# Substitutions in a minibinder against UPF0311 protein X566_07225

The surface this binder covered belongs to UPF0311 protein X566_07225, from a species of Afipia. It combines strands rich in arginine with a helix and neighboring loops that mix nonpolar and charged side chains.

Target sequence: MQPSALAAEYAFTFEVEIGEAIDAGDVGYGRRRLVAITGGTLQGPGISGTILPGGADSMLIRRDGMVEIDVRSAVRMDDGSNVYVENRGIRVGPNDEAERIRRGETVGPGEIYFRMVLRFETASETYRWLTRAIFIGQVRRRAGGLTIAVYRVP

The binder was a largely helical protein of 89 residues.

Starting sequence: HFDEEEYERDRDRLRALLEEALRRFPERLGDASRVIRRFLDNGKFSDFYNLFETIQDVRAENELTPEQDAFFFRILPLVVKLEDQEEAR

The predicted pose of the binder on its target:
């Protein structure tokens, strides 16, 4: 007997604006980049806010092509309260794309797995429910930013 | 060993392909056009990674003909080569 599928409920969407990457280069186990978060929005049923500047993704591009995401940021909600955001995740493309290309192989458009876990902190009574659950994000890249569809794990 | 003349030739070839993409396939690029134009304006080493991923997104998110897909693929080996050359500098 298999366990039931874990359901997740749509909560809201982030539209994240990102700035110039600061590239620290190859640090032995990958490339370290710091990518500024410059703004954006949070929008969903009965909830809205503005992504504040000052956050960043402490990104690690591993040698095998996987990217590790580690973001700290903040959102000002439409009632003026602030919510602290932590995003941890991975982006996984087709295995060894660059190595295959170096070998002269053709690679197709790959299956991209881009997911994160989100946690929130706030003193707001209105938004305290964000602090009492684990959230997952489905991420899509776009020019100048990211779209993150956020789901609550019940 | 870094070969400056080869690097500059590869950079020129990449710029030509990107300019061709902007001219021939603007509707396929969508938001990717901004990444490409930024790279053409100030192509720094960190931009090679973003360019690679952007081209793969274009190939994955559009209904490209085999000819169009092959064109966009031609960009990728050059991006990889240039990134490797920069690391060797």
């Amino acid at each position: 007997m298999q366990p039931s599928a874990l359901a997740a409920e749509y909560a809201f969407t982030f539209e994240v604006e990102i700035g110039e990457a600061i590239d620290a280069g190859d640090v032995g186990y990958g490339r370290r980049r710091l990518v500024a978060i410059t703004g954006g929005t949070l929008q969903g049923p009965g909830i809205s806010g503005t992504i504040l500047p000052g956050g960043a993704d402490s990104m690690l591009i591993r040698r095998d092509g996987m990217v590790e995401i580690d973001v700290r940021s903040a959102v000002r909600m439409d009632d003026g309260s602030n919510v602290y955001v932590e995003n941890r995740g991975i982006r996984v493309g087709p295995n060894d794309e660059a190595e295959r290309i170096r070998r002269g192989e053709t690679v197709g458009p790959g299956e991209i797995y881009f997911r994160m876990v989100l946690r929130f902190e706030t003193a707001s009574e209105t938004y305290r429910w964000l602090t009492r659950a684990i959230f997952i994000g489905q991420v899509r890249r776009r020019a100048g930013g990211l779209t993150i569809a956020v789901y609550r794990v019940p | 060993h870094f070969d400056e003349e080869e690097y500059e030739r590869d950079r020129d070839r990449l710029r030509a392909l990107l300019e061709e993409a902007l001219r021939r396939f603007p509707e396929r690029l969508g938001d990717a056009s901004r990444v490409i134009r930024r790279f053409l304006d100030n192509g720094k080493f960190s931009d090679f990674y973003n360019l690679f991923e952007t081209i793969q997104d274009v190939r994955a998110e559009n209904e490209l003909t085999p000819e169009q897909d092959a064109f966009f693929f031609r960009i990728l080996p050059l991006v990889v080569k240039l990134e490797d050359q920069e690391e060797a500098r």

All structures and binding outcomes here were computed, with no experimental measurements behind them. A script chose the substitutions, and each variant was built on the running best and compared with it. The first running best was the starting design, which could not be placed reliably on the target. Residues belong to the binder unless assigned to the target.

## Variant 1: F73Y and P77A

Here is what F73Y and P77A did to this binder: they lowered its predicted affinity. Both lay in helix 4, where one added a hydroxyl to an aromatic ring and the other removed a proline. Alanine usually suits a helix better than proline, but neither design docked reliably, so contacts could not explain the loss. The starting design was kept.

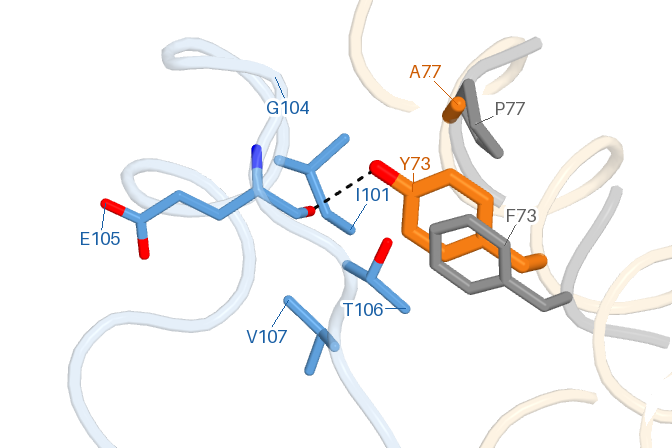
F73Y and P77A are shown near target I101, T106 and V107, with old side chains gray, new ones orange and target residues blue. Throughout, dashed lines are the polar contacts of just the one model drawn; the description keeps to bonds found in a majority of the models.

## Variant 2: D31F and F52V

The computed guess was that D31F and F52V weakened binding. Helix 2 exchanged an acid for an aromatic ring, while helix 3 exchanged a ring for a small, branched side chain. The binder's placement remained uncertain, and the pair was dropped.

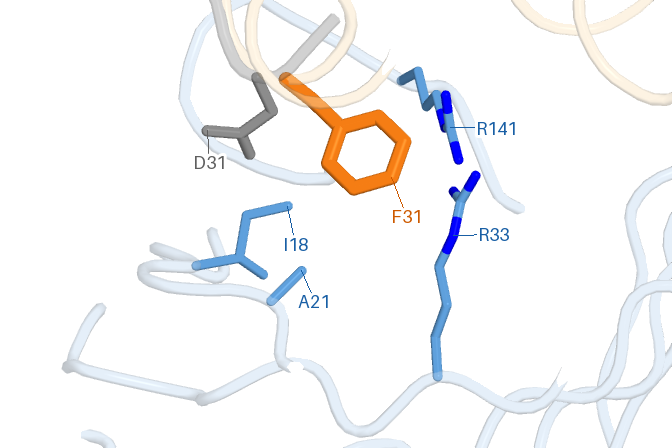
D31F is shown with target I18, A21, R33 and R141, the old binder overlaid on the new pose.

## Variant 3: A60T and E87I

Grafting A60T and E87I onto the running best loosened its modelled grip on the target. Threonine and isoleucine branch close to the backbone, which may have disfavored helices 3 and 4, although no dependable complex supported that inference. Neither was kept.

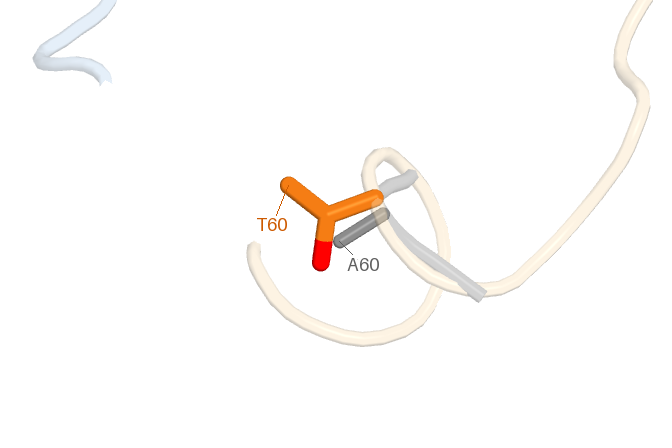
A60T is shown with the old binder overlaid on the new pose and no target residue close enough to draw.

## Variant 4: E83D and D84E

E83D and D84E kept predicted affinity about the same. These neighboring acids in helix 4 traded lengths while preserving the total charge, a conservative exchange consistent with the outcome. The running best stayed as it was.

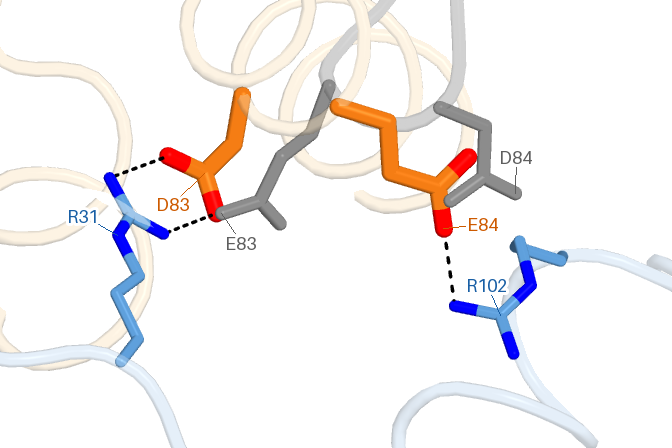
E83D and D84E are shown with target R31 and R102.

## Variant 5: L76A and E83F

L76A and E83F were expected to weaken binding. Helix 4 lost nonpolar bulk at one position and exchanged a negative charge for a ring at another. Without a trustworthy pose, neither change could be tied to a lost contact, and both were discarded.

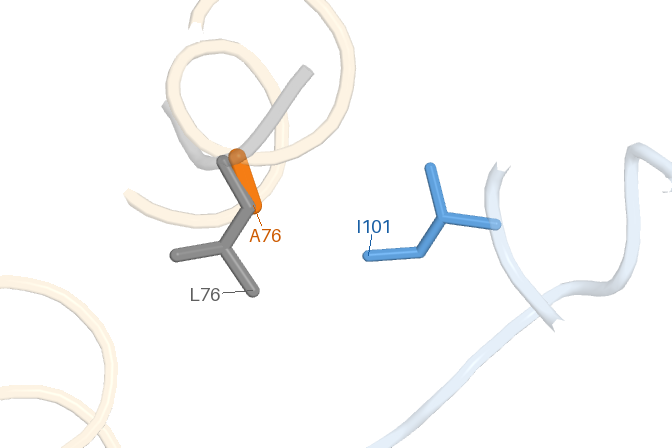
L76A is shown with target I101.

## Variant 6: Y49F and F73L

Adding Y49F and F73L loosened the binder's predicted hold. The first removed a hydroxyl in helix 3, and the second replaced a flat ring with a smaller aliphatic group in helix 4. Hydrogen bonding or packing could have suffered, but the docking was too uncertain to tell. The pair was set aside.

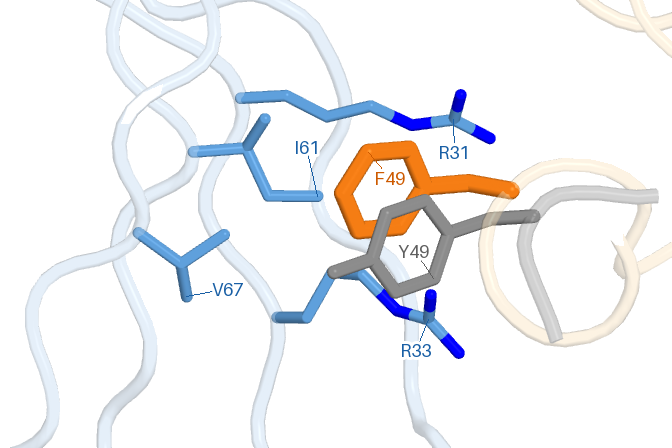
Y49F is shown with target R31, R33, I61 and V67.

## Variant 7: E53Q and L76A

The effect of E53Q and L76A was to lower computed affinity. Glutamine preserved the approximate shape of the helix 3 glutamate but removed its charge, while alanine again trimmed helix 4. Their effects could not be separated, and neither was carried forward.

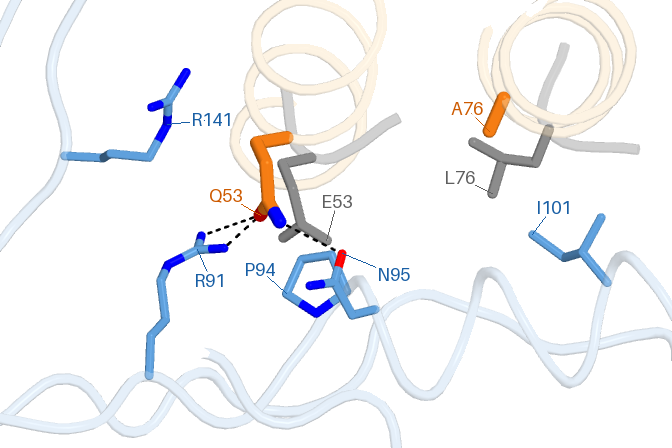
E53Q and L76A are shown with target R91, P94, N95, I101 and R141.

## Variant 8: L76V and E83W

The prediction for L76V and E83W was weaker binding. Within helix 4, valine offered less reach than leucine, and bulky tryptophan replaced an acid. No reliable interface emerged to explain the result, so the cause stayed open. The starting design remained the running best.

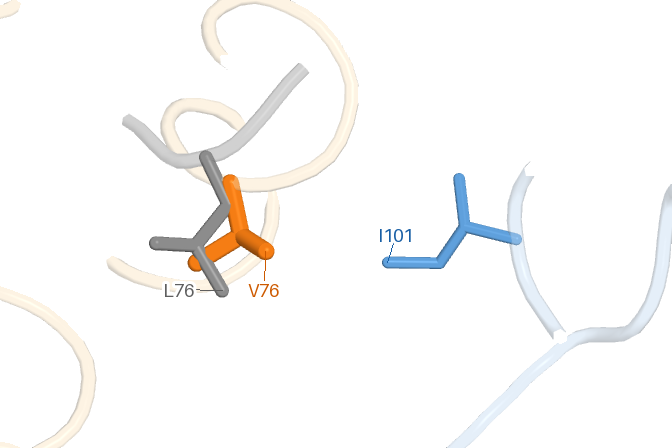
L76V is shown with target I101.

## Variant 9: R59E and D84G

Grafting on R59E and D84G loosened the modelled grip. One reversed a charge in helix 3, and the other replaced an acid in helix 4 with flexible glycine. Altered electrostatics or a less stable helix were both plausible causes, and the pair was dropped.

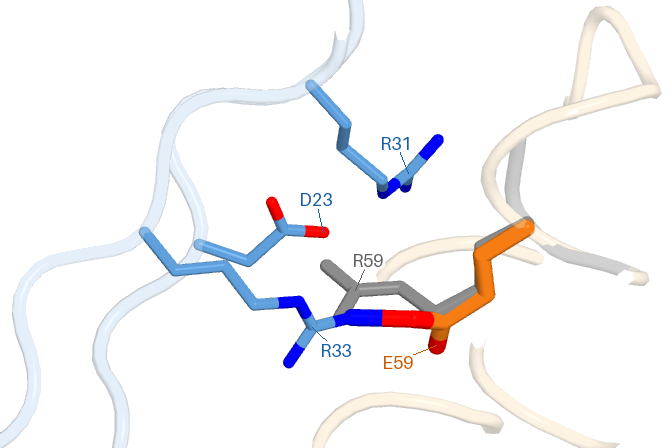
R59E is shown with target D23, R31 and R33, the old binder overlaid on the new pose.

## Variant 10: A32V and D84S

Here is what A32V and D84S did: they reduced predicted affinity. Valine added bulk to helix 2, and serine removed a charge from helix 4. This second decline on losing the acid at position 84 hinted that it was useful, though another substitution accompanied the loss each time. Neither change was retained.

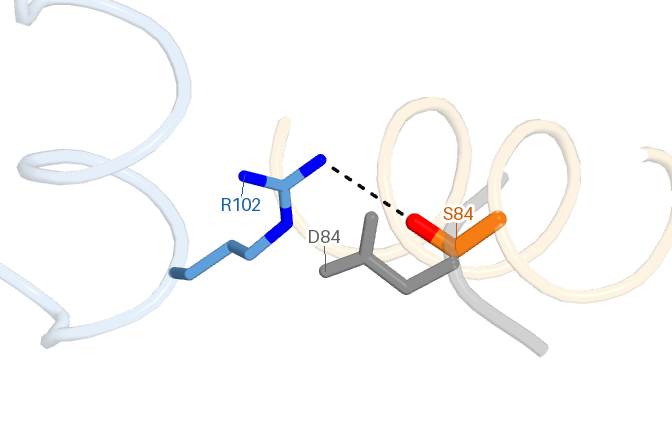
D84S is shown with target R102.

## Variant 11: R59E and L76D

R59E and L76D were predicted to weaken binding. They made helices 3 and 4 more negative at the cost of an arginine and a hydrophobic side chain. Extra negative charge was apparently not enough to suit an arginine-rich surface, and the running best was unchanged.

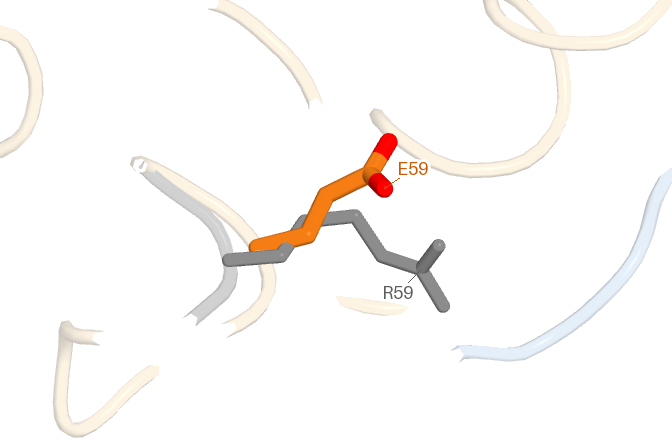
R59E is shown with the old binder overlaid on the new pose and no target residue within drawing distance.

## Variant 12: R38K and L76I

Introducing R38K and L76I loosened the computed hold on the target. Both were conservative, preserving a positive charge in helix 2 and nonpolar volume in helix 4. No dependable contacts accounted for the decline, and both were discarded.

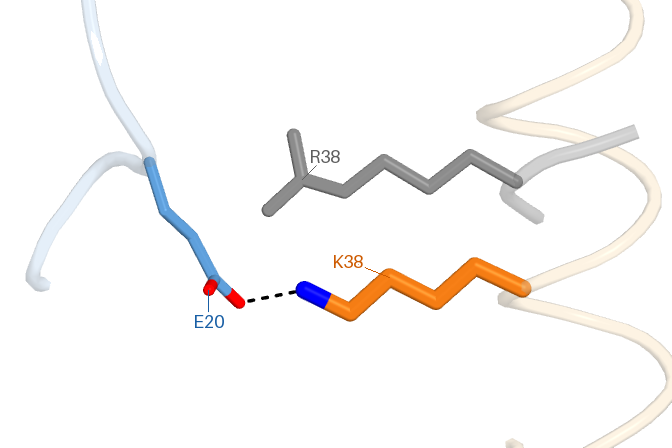
R38K is shown with target E20.

## Variant 13: R15L and E87Q

R15L and E87Q raised predicted affinity, and the binder now settled into a well-defined pose. L15 in helix 1 made no consistent contact with the target, while Q87 in helix 4 only grazed target R31.

Those contacts hardly explained the gain. Leucine may have steadied the binder's own fold, or neutralizing position 87 may have helped indirectly. Both substitutions entered the running best.

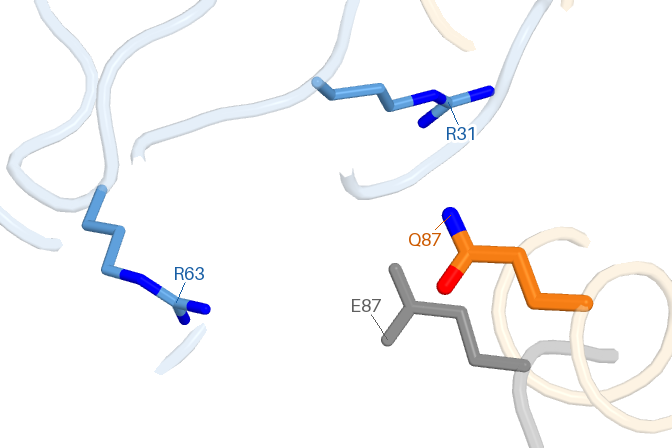
E87Q is shown with target R31 and R63.

## Variant 14: D31E and R59M

The computed guess was that D31E and R59M weakened binding greatly. Beforehand, D31 in helix 2 had rested against target R142. R59 in helix 3 had hydrogen-bonded to the backbone of target V107 and lain against target G108 and P109. Afterward, the binder could no longer be placed reliably.

Methionine cannot donate arginine's hydrogen bonds, so losing an anchor on that loop was a plausible cause, though R59M was not tested alone. Variant 13 remained the running best.

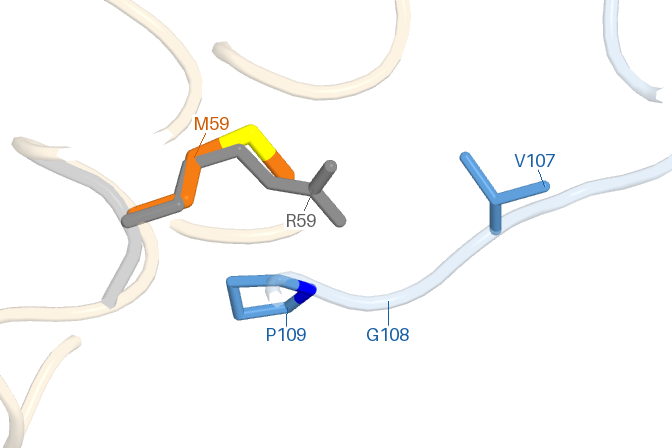
R59M is shown with target V107, G108 and P109, the variant overlaid on the earlier design's pose.

## Variant 15: R34E and E83D

Grafting R34E and E83D onto the running best improved its modelled grip. Position 34 in helix 2 touched target A143 both before and after. In helix 4, the shorter D83 preserved the salt bridge to target R31 but gave up the packing that E83 had made there.

Reversing the charge at position 34 may have suited the nearby target arginines, even without a new contact. That remained an inference, and both substitutions were carried forward.

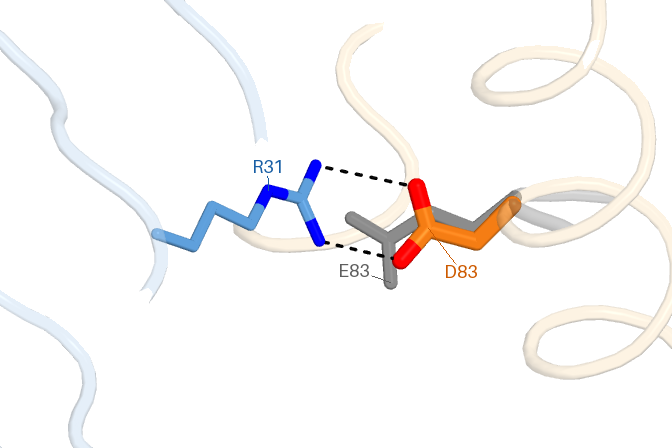
E83D is shown with target R31.

## Variant 16: D31E and P77V

Here is what D31E and P77V did to this binder: they raised predicted affinity sharply. E31 stayed against target R142 but lost touch with target A143, and V77 met target I101 as proline had. Elsewhere, E53 gained packing against target R91 and R141, plus a hydrogen bond from its backbone to target R91. Y49 lost contact with target M59, and F52 with target I101.

Replacing proline may have regularized helix 4 and let helix 3 reseat against the arginines. However, P77A had been part of an earlier decline, and D31E had now accompanied both a large loss and a large gain, so context probably mattered. The pair joined the running best.

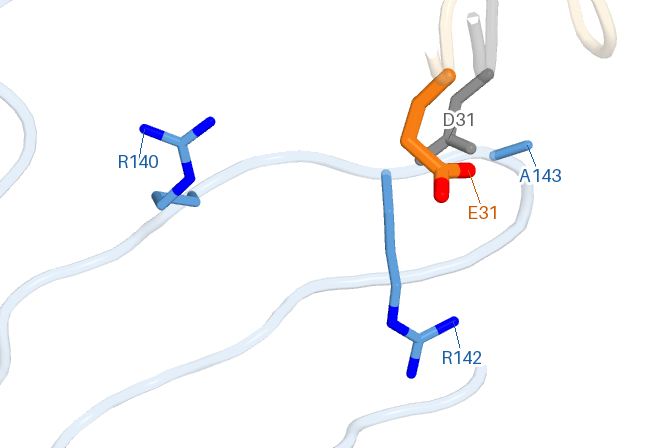
D31E is shown with target R140, R142 and A143.

## Variant 17: N50D and F73Y

N50D and F73Y were expected to weaken binding. In helix 3, D50 turned a side-chain hydrogen bond with target R141 into a salt bridge and retained its backbone bond. Y73 kept phenylalanine's packing against target I101, T106 and V107, adding hydrogen bonds to the backbone of target E105 and V107. Meanwhile, Q56 lost contact with target I112.

Polar groups must shed water to enter an interface, and the new bonds may not have repaid that cost. Neither substitution was kept.

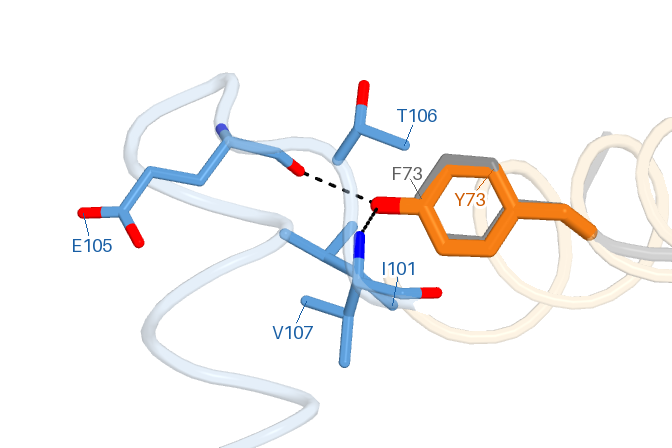
F73Y is shown with target I101, E105, T106 and V107.

## Variant 18: F73Y and L78Q

Adding F73Y and L78Q loosened the predicted grip severely. Y73 again preserved the ring's packing, this time hydrogen-bonding to the backbone of target E105. Position 78 in helix 4 had no lasting target contact as either residue. Yet E53 lost its backbone hydrogen bond to target R91, and Q56 lost both its bond to target R91 and its contact with target I112.

Glutamine may have disturbed the binder's internal packing, though tyrosine could have contributed too. The pair was dropped.

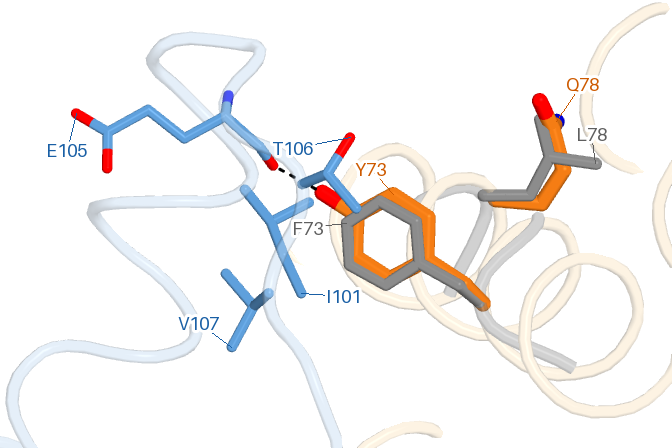
F73Y and L78Q are shown with target I101, E105, T106 and V107.

## The final design: R15L, D31E, R34E, P77V, E83D and E87Q

Variant 16 was the best overall, with a confidently modelled interface and far better predicted binding than the start.

Final sequence: HFDEEEYERDRDRLLALLEEALRRFPERLGEASEVIRRFLDNGKFSDFYNLFETIQDVRAENELTPEQDAFFFRILVLVVKLDDQEQAR

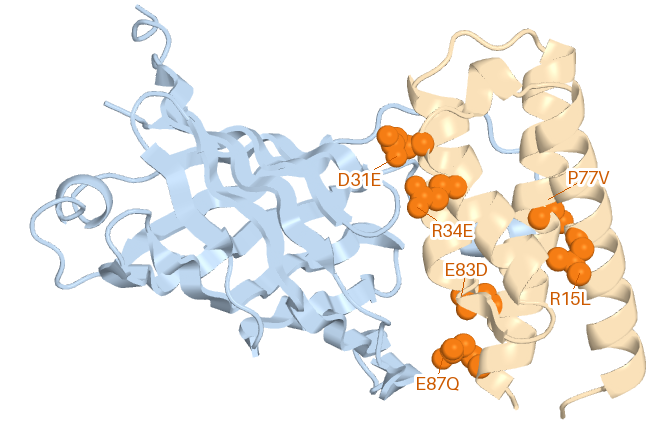
The whole final complex is shown with the target pale blue, the binder pale orange and side chains that differ from the start as orange spheres.

## What this target wants from a binder

The predictions favored acids positioned to meet the target's arginines. In helix 3, E53 and D57 formed salt bridges with target R91 and R141, supported by hydrogen bonds from neutral N50, T54 and Q56. D47, D83 and D84 paired with target R33, R31 and R102, respectively. Position 59 appeared to need a positive hydrogen-bond donor, since its arginine engaged target E97 and the backbone of target V107.

They also favored a nonpolar face on helix 4, where F73, L76, V77 and V80 gathered around target I101. Further packing came from Y49 against target R33 and I61, E31 against target R142, and E34 and V35 against target A143.

Every variant that replaced R59, F73 or L76, or removed the acid at position 83 or 84, had weaker predicted binding. Because substitutions came in pairs, these are changes to avoid provisionally. The same caution applies to making L78 polar, or to adding hydrogen bonds at the expense of the existing helix 3 contacts.